# Substitutions in a nanobody directed at a TnsA domain protein

Target, a bacterial TnsA endonuclease N-terminal domain-containing protein: MRNDKNHAGRCTKQTFSKHPGVCRTFSPLQLAYAQQLEEDLGIKEFRSNVPLQDFPLTDGSYTTDFLYTRSDGDMAVRECVYRKKLSLPRTGQLLDASRDYWLRHGITDWAIVIETEDSANAEE

Starting nanobody (VHH): QLQLVESGGGLVQAGGSLRLSCTASGSADYMGWFRQGPGKEREFVAYIFEPFDIIYYADSVKGRFTISRDNAKNTLYLQMNSLKSEDTAVYYCAALDPRRLGHKVWGKGTRVTVSS

A model of the two together, with the target as the first chain:
């Protein structure tokens, strides 16, 4: 099921030079990571909110946070997750399924992105 | 089990064009071209990532090379235009085999020589 992260007033739309079309972000964490990808010289292109087809745990509906291309031509996936969500069994199941999905498409550079002190400072 | 066979290499004059082909024994989501020039390490040229219609080119070939794919024939193409002497290399087709996680499968390569 598509995860519309419910941060009141936090559906942000931006244009990034490395992102085709309008980049939508639904959390401060997702926005912060998009900005990091835009500034990273080792990253050539990224896409946010990539809908996955036939995902096993959500009636075929799931959205990956980021899919990007490194300068060496290899691709990577990043899933943004707040630390407080990592203890939930459902979070682990979704992340495992995401990793397996992307591995089956040949992408082995898969990781989670959690909030840094800067991105979490206001909301401890 | 996935196998890749390249063809279309040869000798061509600078400024000329050449079309490479790579036929795969099955489907793969990621298919791309790499090359290795004399005394150099293998370098990325271009790829297609089919499920999301993603195409990406190395800066050195952007605007001169075009990658394309015929899914019915499991064939990847590289149209090389405005060839330069620095394009001289063995060109390799590569794919990510979904059954062998993390493993690129490589073709035998096809040689391209660009003469002045």
């Amino acid at each position: 099921m598509r995860n519309d992260k419910n941060h009141a007033g936090r559906c942000t739309k931006q244009t990034f030079s490395k992102h085709p079309g309008v980049c939508r972000t639904f959390s401060p964490l997702q926005l912060a990571y998009a900005q990091q990808l835009e500034e990273d010289l080792g990253i050539k292109e990224f896409r946010s909110n990539v809908p996955l087809q036939d995902f096993p745990l959500t009636d075929g509906s799931y959205t990956t946070d980021f899919l990007y291309t490194r300068s060496d031509g290899d691709m990577a996936v990043r899933e943004c997750v707040y630390r407080k969500k990592l203890s939930l069994p459902r979070t682990g199941q979704l992340l495992d399924a995401s990793r397996d999905y992307w591995l089956r498409h040949g992408i082995t550079d898969w990781a989670i992105v959690i909030e840094t002190e800067d991105s979490a400072n206001a909301e401890e | 089990q996935l196998q890749l066979v390249e063809s279309g290499g040869g000798l061509v004059q600078a400024g000329g064009s050449l079309r490479l082909s790579c036929t795969a024994s099955g489907s793969a989501d990621y298919m791309g071209w790499f090359r290795q020039g004399p005394g150099k390490e293998r370098e990325f040229v271009a790829y297609i990532f089919e499920p999301f219609d993603i195409i990406y080119y190395a800066d050195s070939v952007k605007g001169r090379f075009t990658i394309s794919r015929d899914n019915a024939k499991n064939t990847l193409y590289l149209q090389m235009n405005s060839l330069k002497s620095e394009d001289t290399a063995v060109y390799y087709c590569a794919a990510l085999d979904p059954r062998r996680l993390g493993h690129k499968v490589w073709g035998k390569g096809t040689r391209v020589t660009v003469s002045s």

The site combines target strand residues K44, R47, T69 and G73 to M75, a loop around V50, and a helix bearing W102 to H105 with the loop that follows it. Numbering runs sequentially along each chain, without an antibody scheme. All structures and binding effects here are computed, and none is an experimental measurement. Every substitution is in the binder, and each candidate is compared with the running best, initially the starting nanobody.

## I54→W

I54→W, in CDR2, is predicted to impair binding. The isoleucine rests against target R47, whereas the tryptophan variant cannot be placed reliably on the target. The indole may be too bulky for this spot.

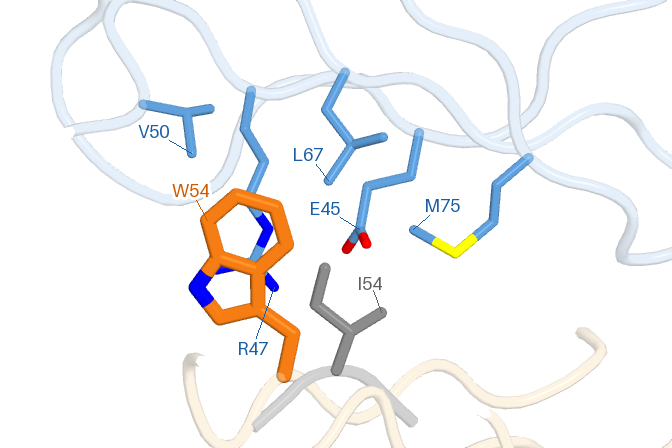
I54→W near target R47, V50 and L67, with the old side chain gray, the new one orange and target residues blue. Throughout, dashed lines are the polar contacts of just the one model drawn; a bond that most other predictions lack is treated as absent in the text.

## F49→V, Y56→L, L96→F and G102→R

Together, F49→V, Y56→L, L96→F and G102→R give a large predicted loss. Binder F49 lies against target M75, W102, H105 and I107, and Y56 against target K44 and T69; the other two only graze the surface. No dependable complex emerges. Shrinking F49 could empty a hydrophobic patch, but its effect is not isolated.

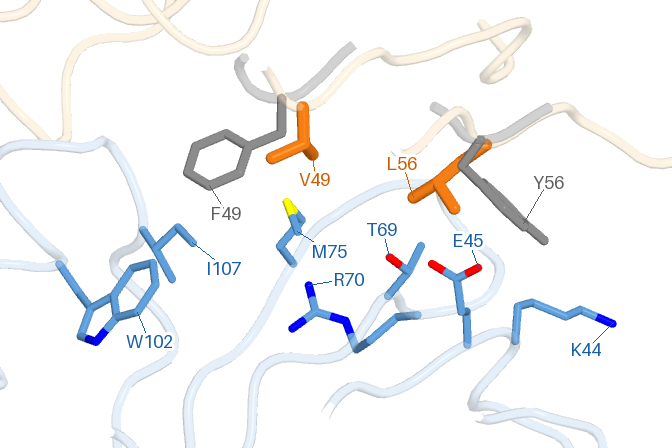
F49→V and Y56→L, overlaid on the earlier pose, with target K44, T69, M75 and W102.

## Y30→L

In CDR1, Y30→L is predicted to be strongly deleterious. The tyrosine hydrogen-bonds to the backbone of target G73. Leucine has no hydroxyl for that bond, which may explain why the binding mode becomes uncertain.

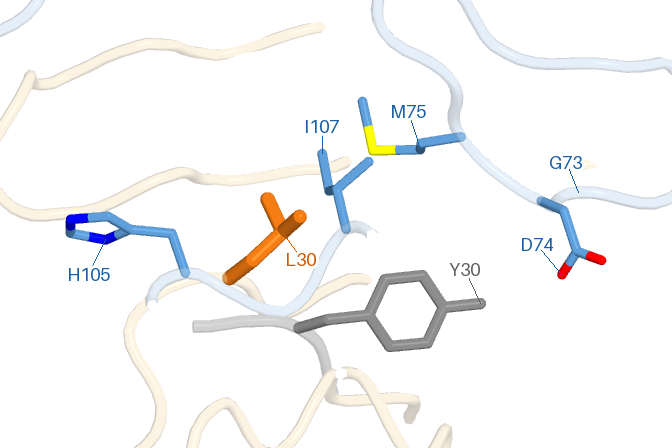
Y30→L beside target G73, D74 and M75.

## L101→Y

The CDR3 substitution L101→Y is predicted to be neutral. Either side chain leans on target L103, so the larger ring apparently adds little. The starting nanobody remains the running best.

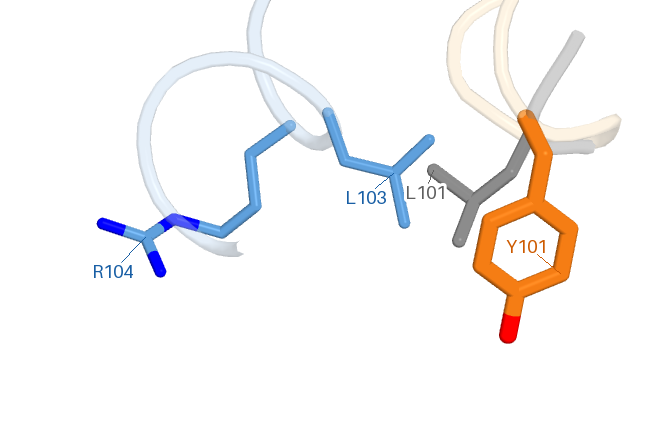
L101→Y with target L103 and R104.

## F52→L

F52→L brings a predicted gain and is carried forward. In CDR2, the phenylalanine touches target V50, L52 and W102, while the leucine retains only W102. Leucine may fit this nonpolar surface more comfortably, though the contacts alone do not explain the gain.

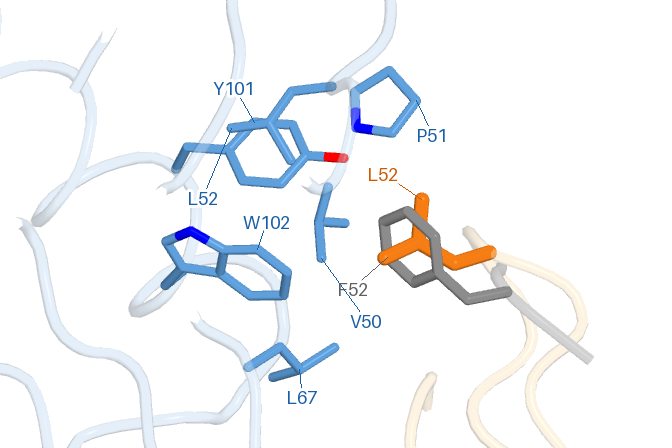
Binder F52→L among target V50, L52 and W102.

## Y30→N

Y30→N is predicted to impair binding severely. In the running best, the tyrosine bonds to the target's G73 backbone and also lies against its M75. The variant has no reliable placement; asparagine is polar but probably too short to do either job.

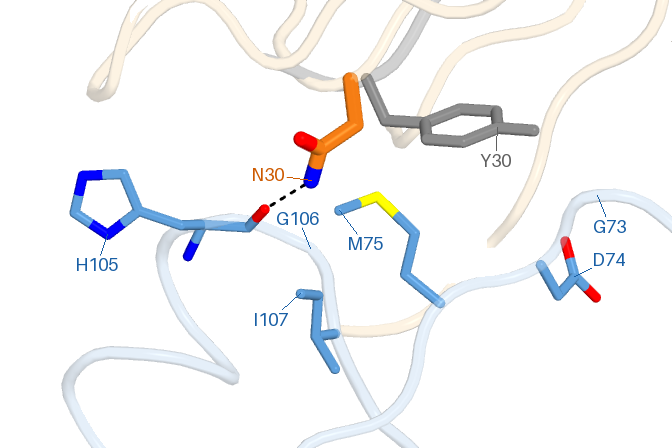
Y30→N near target G73 and M75.

## D29→F, L52→F, I54→S and R99→G

A large predicted loss follows from D29→F, L52→F, I54→S and R99→G. Beforehand, D29 hydrogen-bonds to target H105, binder L52 and I54 meet target W102 and R47 respectively, and R99 has no lasting partner. Afterward, the complex is poorly defined. Losing the aspartate's bond and restoring the less favored phenylalanine at 52 may both contribute.

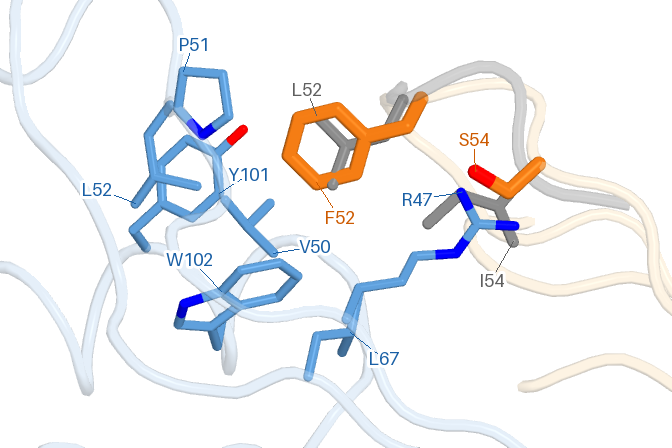
L52→F and I54→S, overlaid on the earlier pose, with target R47, V50 and W102.

## L52→V, I54→V, R99→A and L101→G

The candidate with L52→V, I54→V, R99→A and L101→G shows a predicted loss. Position 52 trades target W102 for V50, and binder V54 still reaches target R47. Position 99 stays unengaged, while G101 merely brushes target L103 and T108. Reduced packing is a plausible cause, but all these side chains shrink at once.

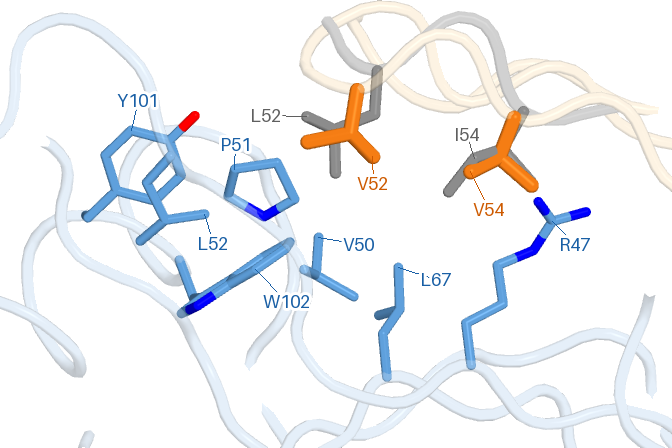
L52→V and I54→V beside target R47, V50 and W102.

## D29→N

D29→N, in CDR1, is predicted to be very harmful. The aspartate sits against target H105 and hydrogen-bonds to it; with asparagine, no convincing arrangement is found. Because the two side chains are nearly the same size, the result suggests a need for the carboxylate itself.

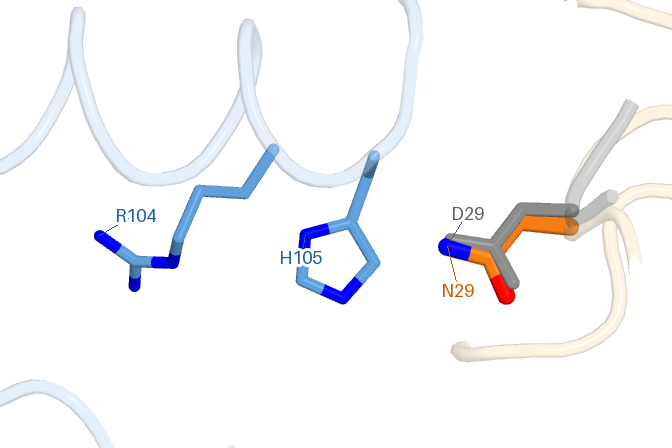
D29→N next to target R104 and H105.

## L52→V

On its own, L52→V is predicted to be deleterious. Valine keeps the contact with target W102 and adds V50, and binder I55 gains a backbone hydrogen bond to target R47. These contacts do not account for the loss: more contacts need not mean a better design.

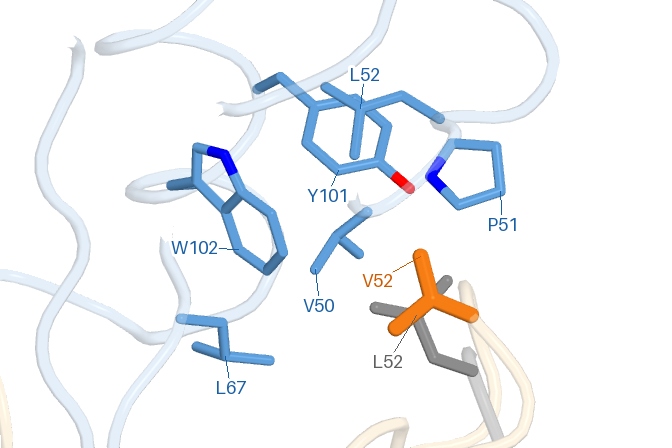
L52→V with target V50 and W102.

## P98→D

P98→D produces a large predicted loss. The proline only skims target R104, yet its replacement leaves the binder without a settled position. Proline restricts backbone motion, so it may serve mainly to shape CDR3; the added charge could also be unwelcome.

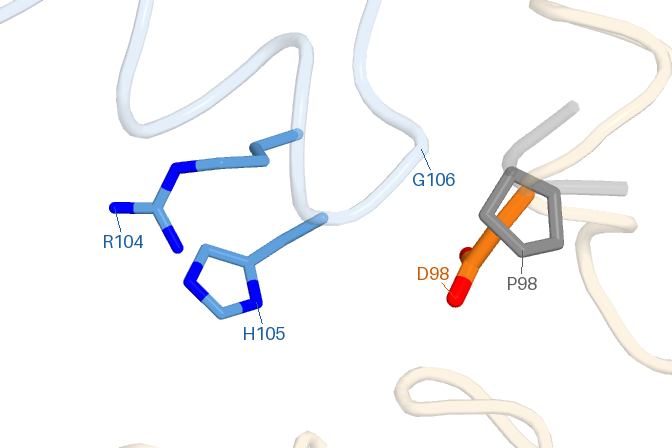
P98→D near target R104, H105 and G106.

## L96→K

L96→K is predicted to improve binding greatly, and joins F52→L in the running best. Near the base of CDR3, leucine simply rests on target G106. Lysine preserves that contact, hydrogen-bonds to the G106 backbone and forms a salt bridge with target D74. Its hydrocarbon stem and charged tip appear to suit a spot offering both packing and oxygen partners.

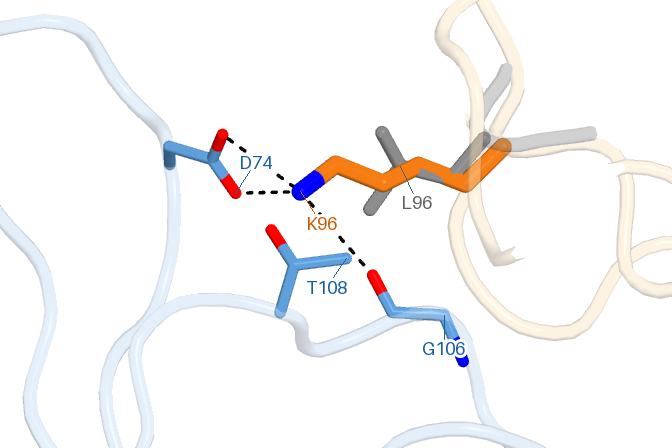
L96→K with target D74, G106 and T108.

## L52→D

L52→D is predicted to be highly deleterious. The binder's leucine now contacts target V50, and the aspartate variant yields no trustworthy complex. Pressing a charge against this nonpolar patch probably costs hydration without compensation.

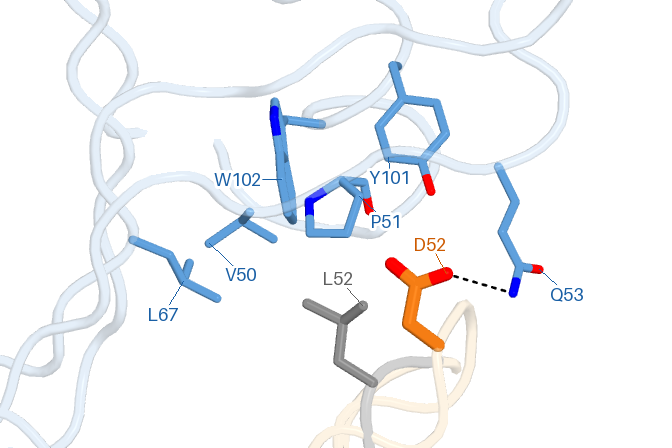
L52→D among target V50, L67 and W102.

## Y56→A

Y56→A, at the end of CDR2, causes a large predicted loss. Tyrosine covers target K44, E45 and T69, whereas alanine scarcely reaches E45. Binder L101 also loses target L103, suggesting that the truncation unsettles the wider interface.

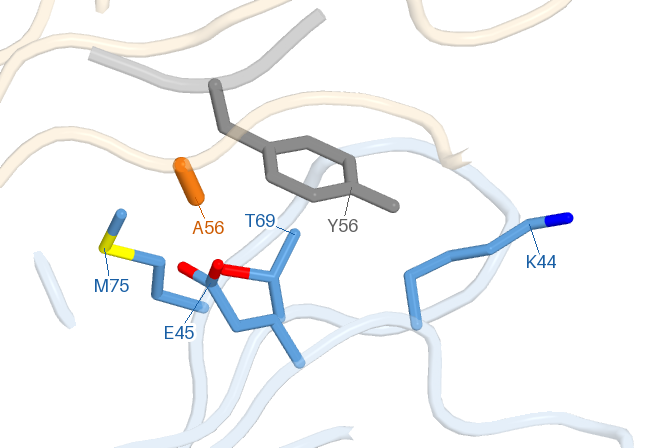
Y56→A beside target K44, E45 and T69.

## Y56→V, K96→L, L101→G and H103→E

The combination Y56→V, K96→L, L101→G and H103→E is predicted to be beneficial, and this candidate becomes the running best. Of the tyrosine's partners, V56 keeps only target K44, but that lysine gains a backbone hydrogen bond with binder Y57 and a salt bridge with binder D59. Restoring L96 gives up the polar bonds to target D74 and G106 while retaining packing on G106. Binder G101 largely releases target L103, and binder position 103 has no steady contact before or after.

Valine favors strand conformations and may let the neighboring segment settle against target K44. No substitution can be credited individually, however.

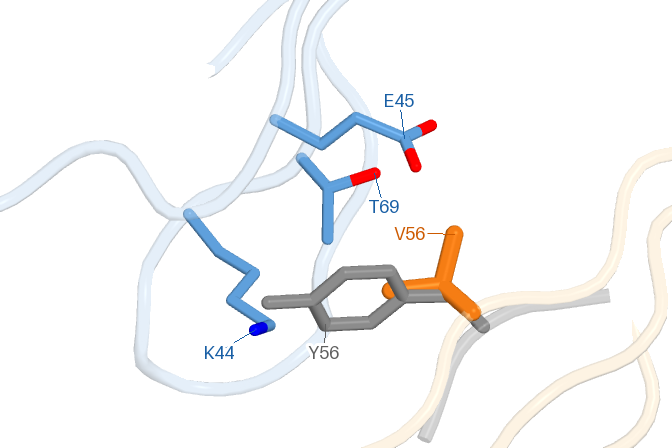
Y56→V with target K44, E45 and T69.

## F49→Y, L52→S, V56→Y and G101→P

F49→Y, L52→S, V56→Y and G101→P are jointly predicted to be very harmful. The variant cannot be positioned with confidence. It introduces hydroxyls where F49 meets target M75, W102, H105 and I107 and where binder L52 meets W102, plausibly spoiling hydrophobic packing. Added bulk beside target K44, or a rigid proline near target L103, could also matter.

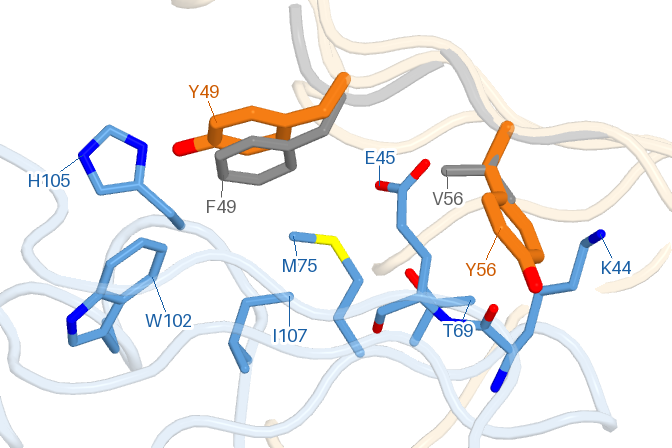
F49→Y and V56→Y, overlaid on the earlier pose, with target K44, M75, W102 and H105.

## G102→E

G102→E, in CDR3, is predicted to impair binding sharply. Glycine lightly touches target G106 and T108. Glutamate makes fuller contact with T108, but binder Y57 loses its backbone bond to target K44. Making room for the side chain may shift the binder.

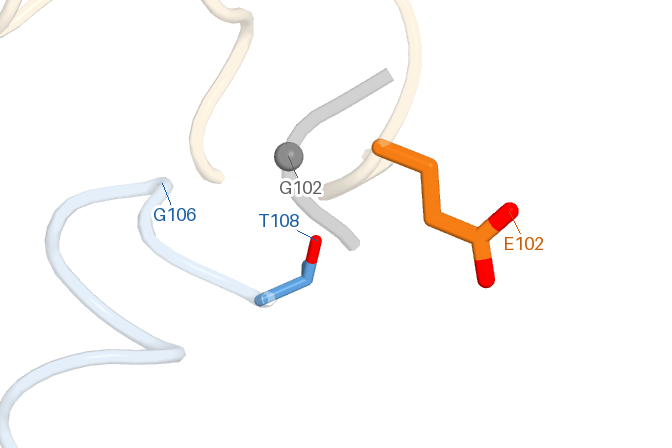
G102→E near target G106 and T108.

## What the target wants from a binder

The best design overall carries F52→L, Y56→V, L101→G and H103→E. It shows a large predicted gain over the start, and its interface is modelled with confidence.

Its sequence: QLQLVESGGGLVQAGGSLRLSCTASGSADYMGWFRQGPGKEREFVAYIFEPLDIIVYADSVKGRFTISRDNAKNTLYLQMNSLKSEDTAVYYCAALDPRRGGEKVWGKGTRVTVSS

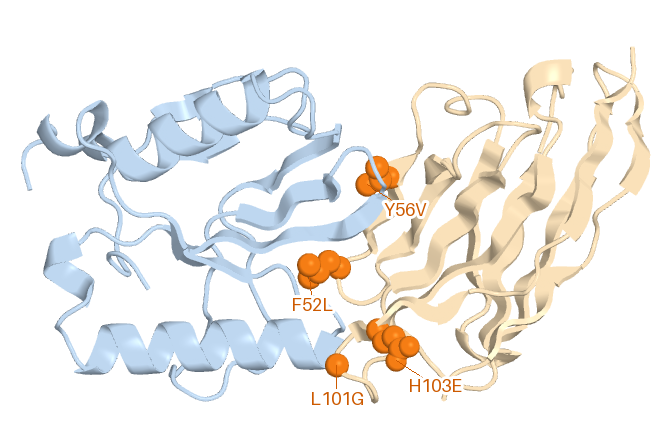
The whole final complex, with the target pale blue, the binder pale orange and side chains that differ from the start as orange spheres.

The predictions favor specific polar anchors around a hydrophobic center. In CDR1, they prefer aspartate at 29 for target H105 and tyrosine at 30 for target G73 and M75. Binder F49 spans target M75, W102, H105 and I107, although it is never varied alone. Nearby, position 52 does better with leucine than with phenylalanine, valine or aspartate, and position 54 with isoleucine than with tryptophan. Binder F44, Y47, P51 and K104 supply further contacts, including K104's salt bridge to target D74, but are untested.

Toward the edges, the favored design engages target K44 through V56, Y57 and D59. Lysine at 96 is strongly favored as a single substitution, although the best design has leucine there and lysine is untried in that background.

The predictions argue against removing the CDR1 anchors, placing a negative charge at 52, trimming 56 to alanine, or replacing P98 with aspartate or G102 with glutamate. Those last two positions hardly touch the target, yet the modelled interface is sensitive to both.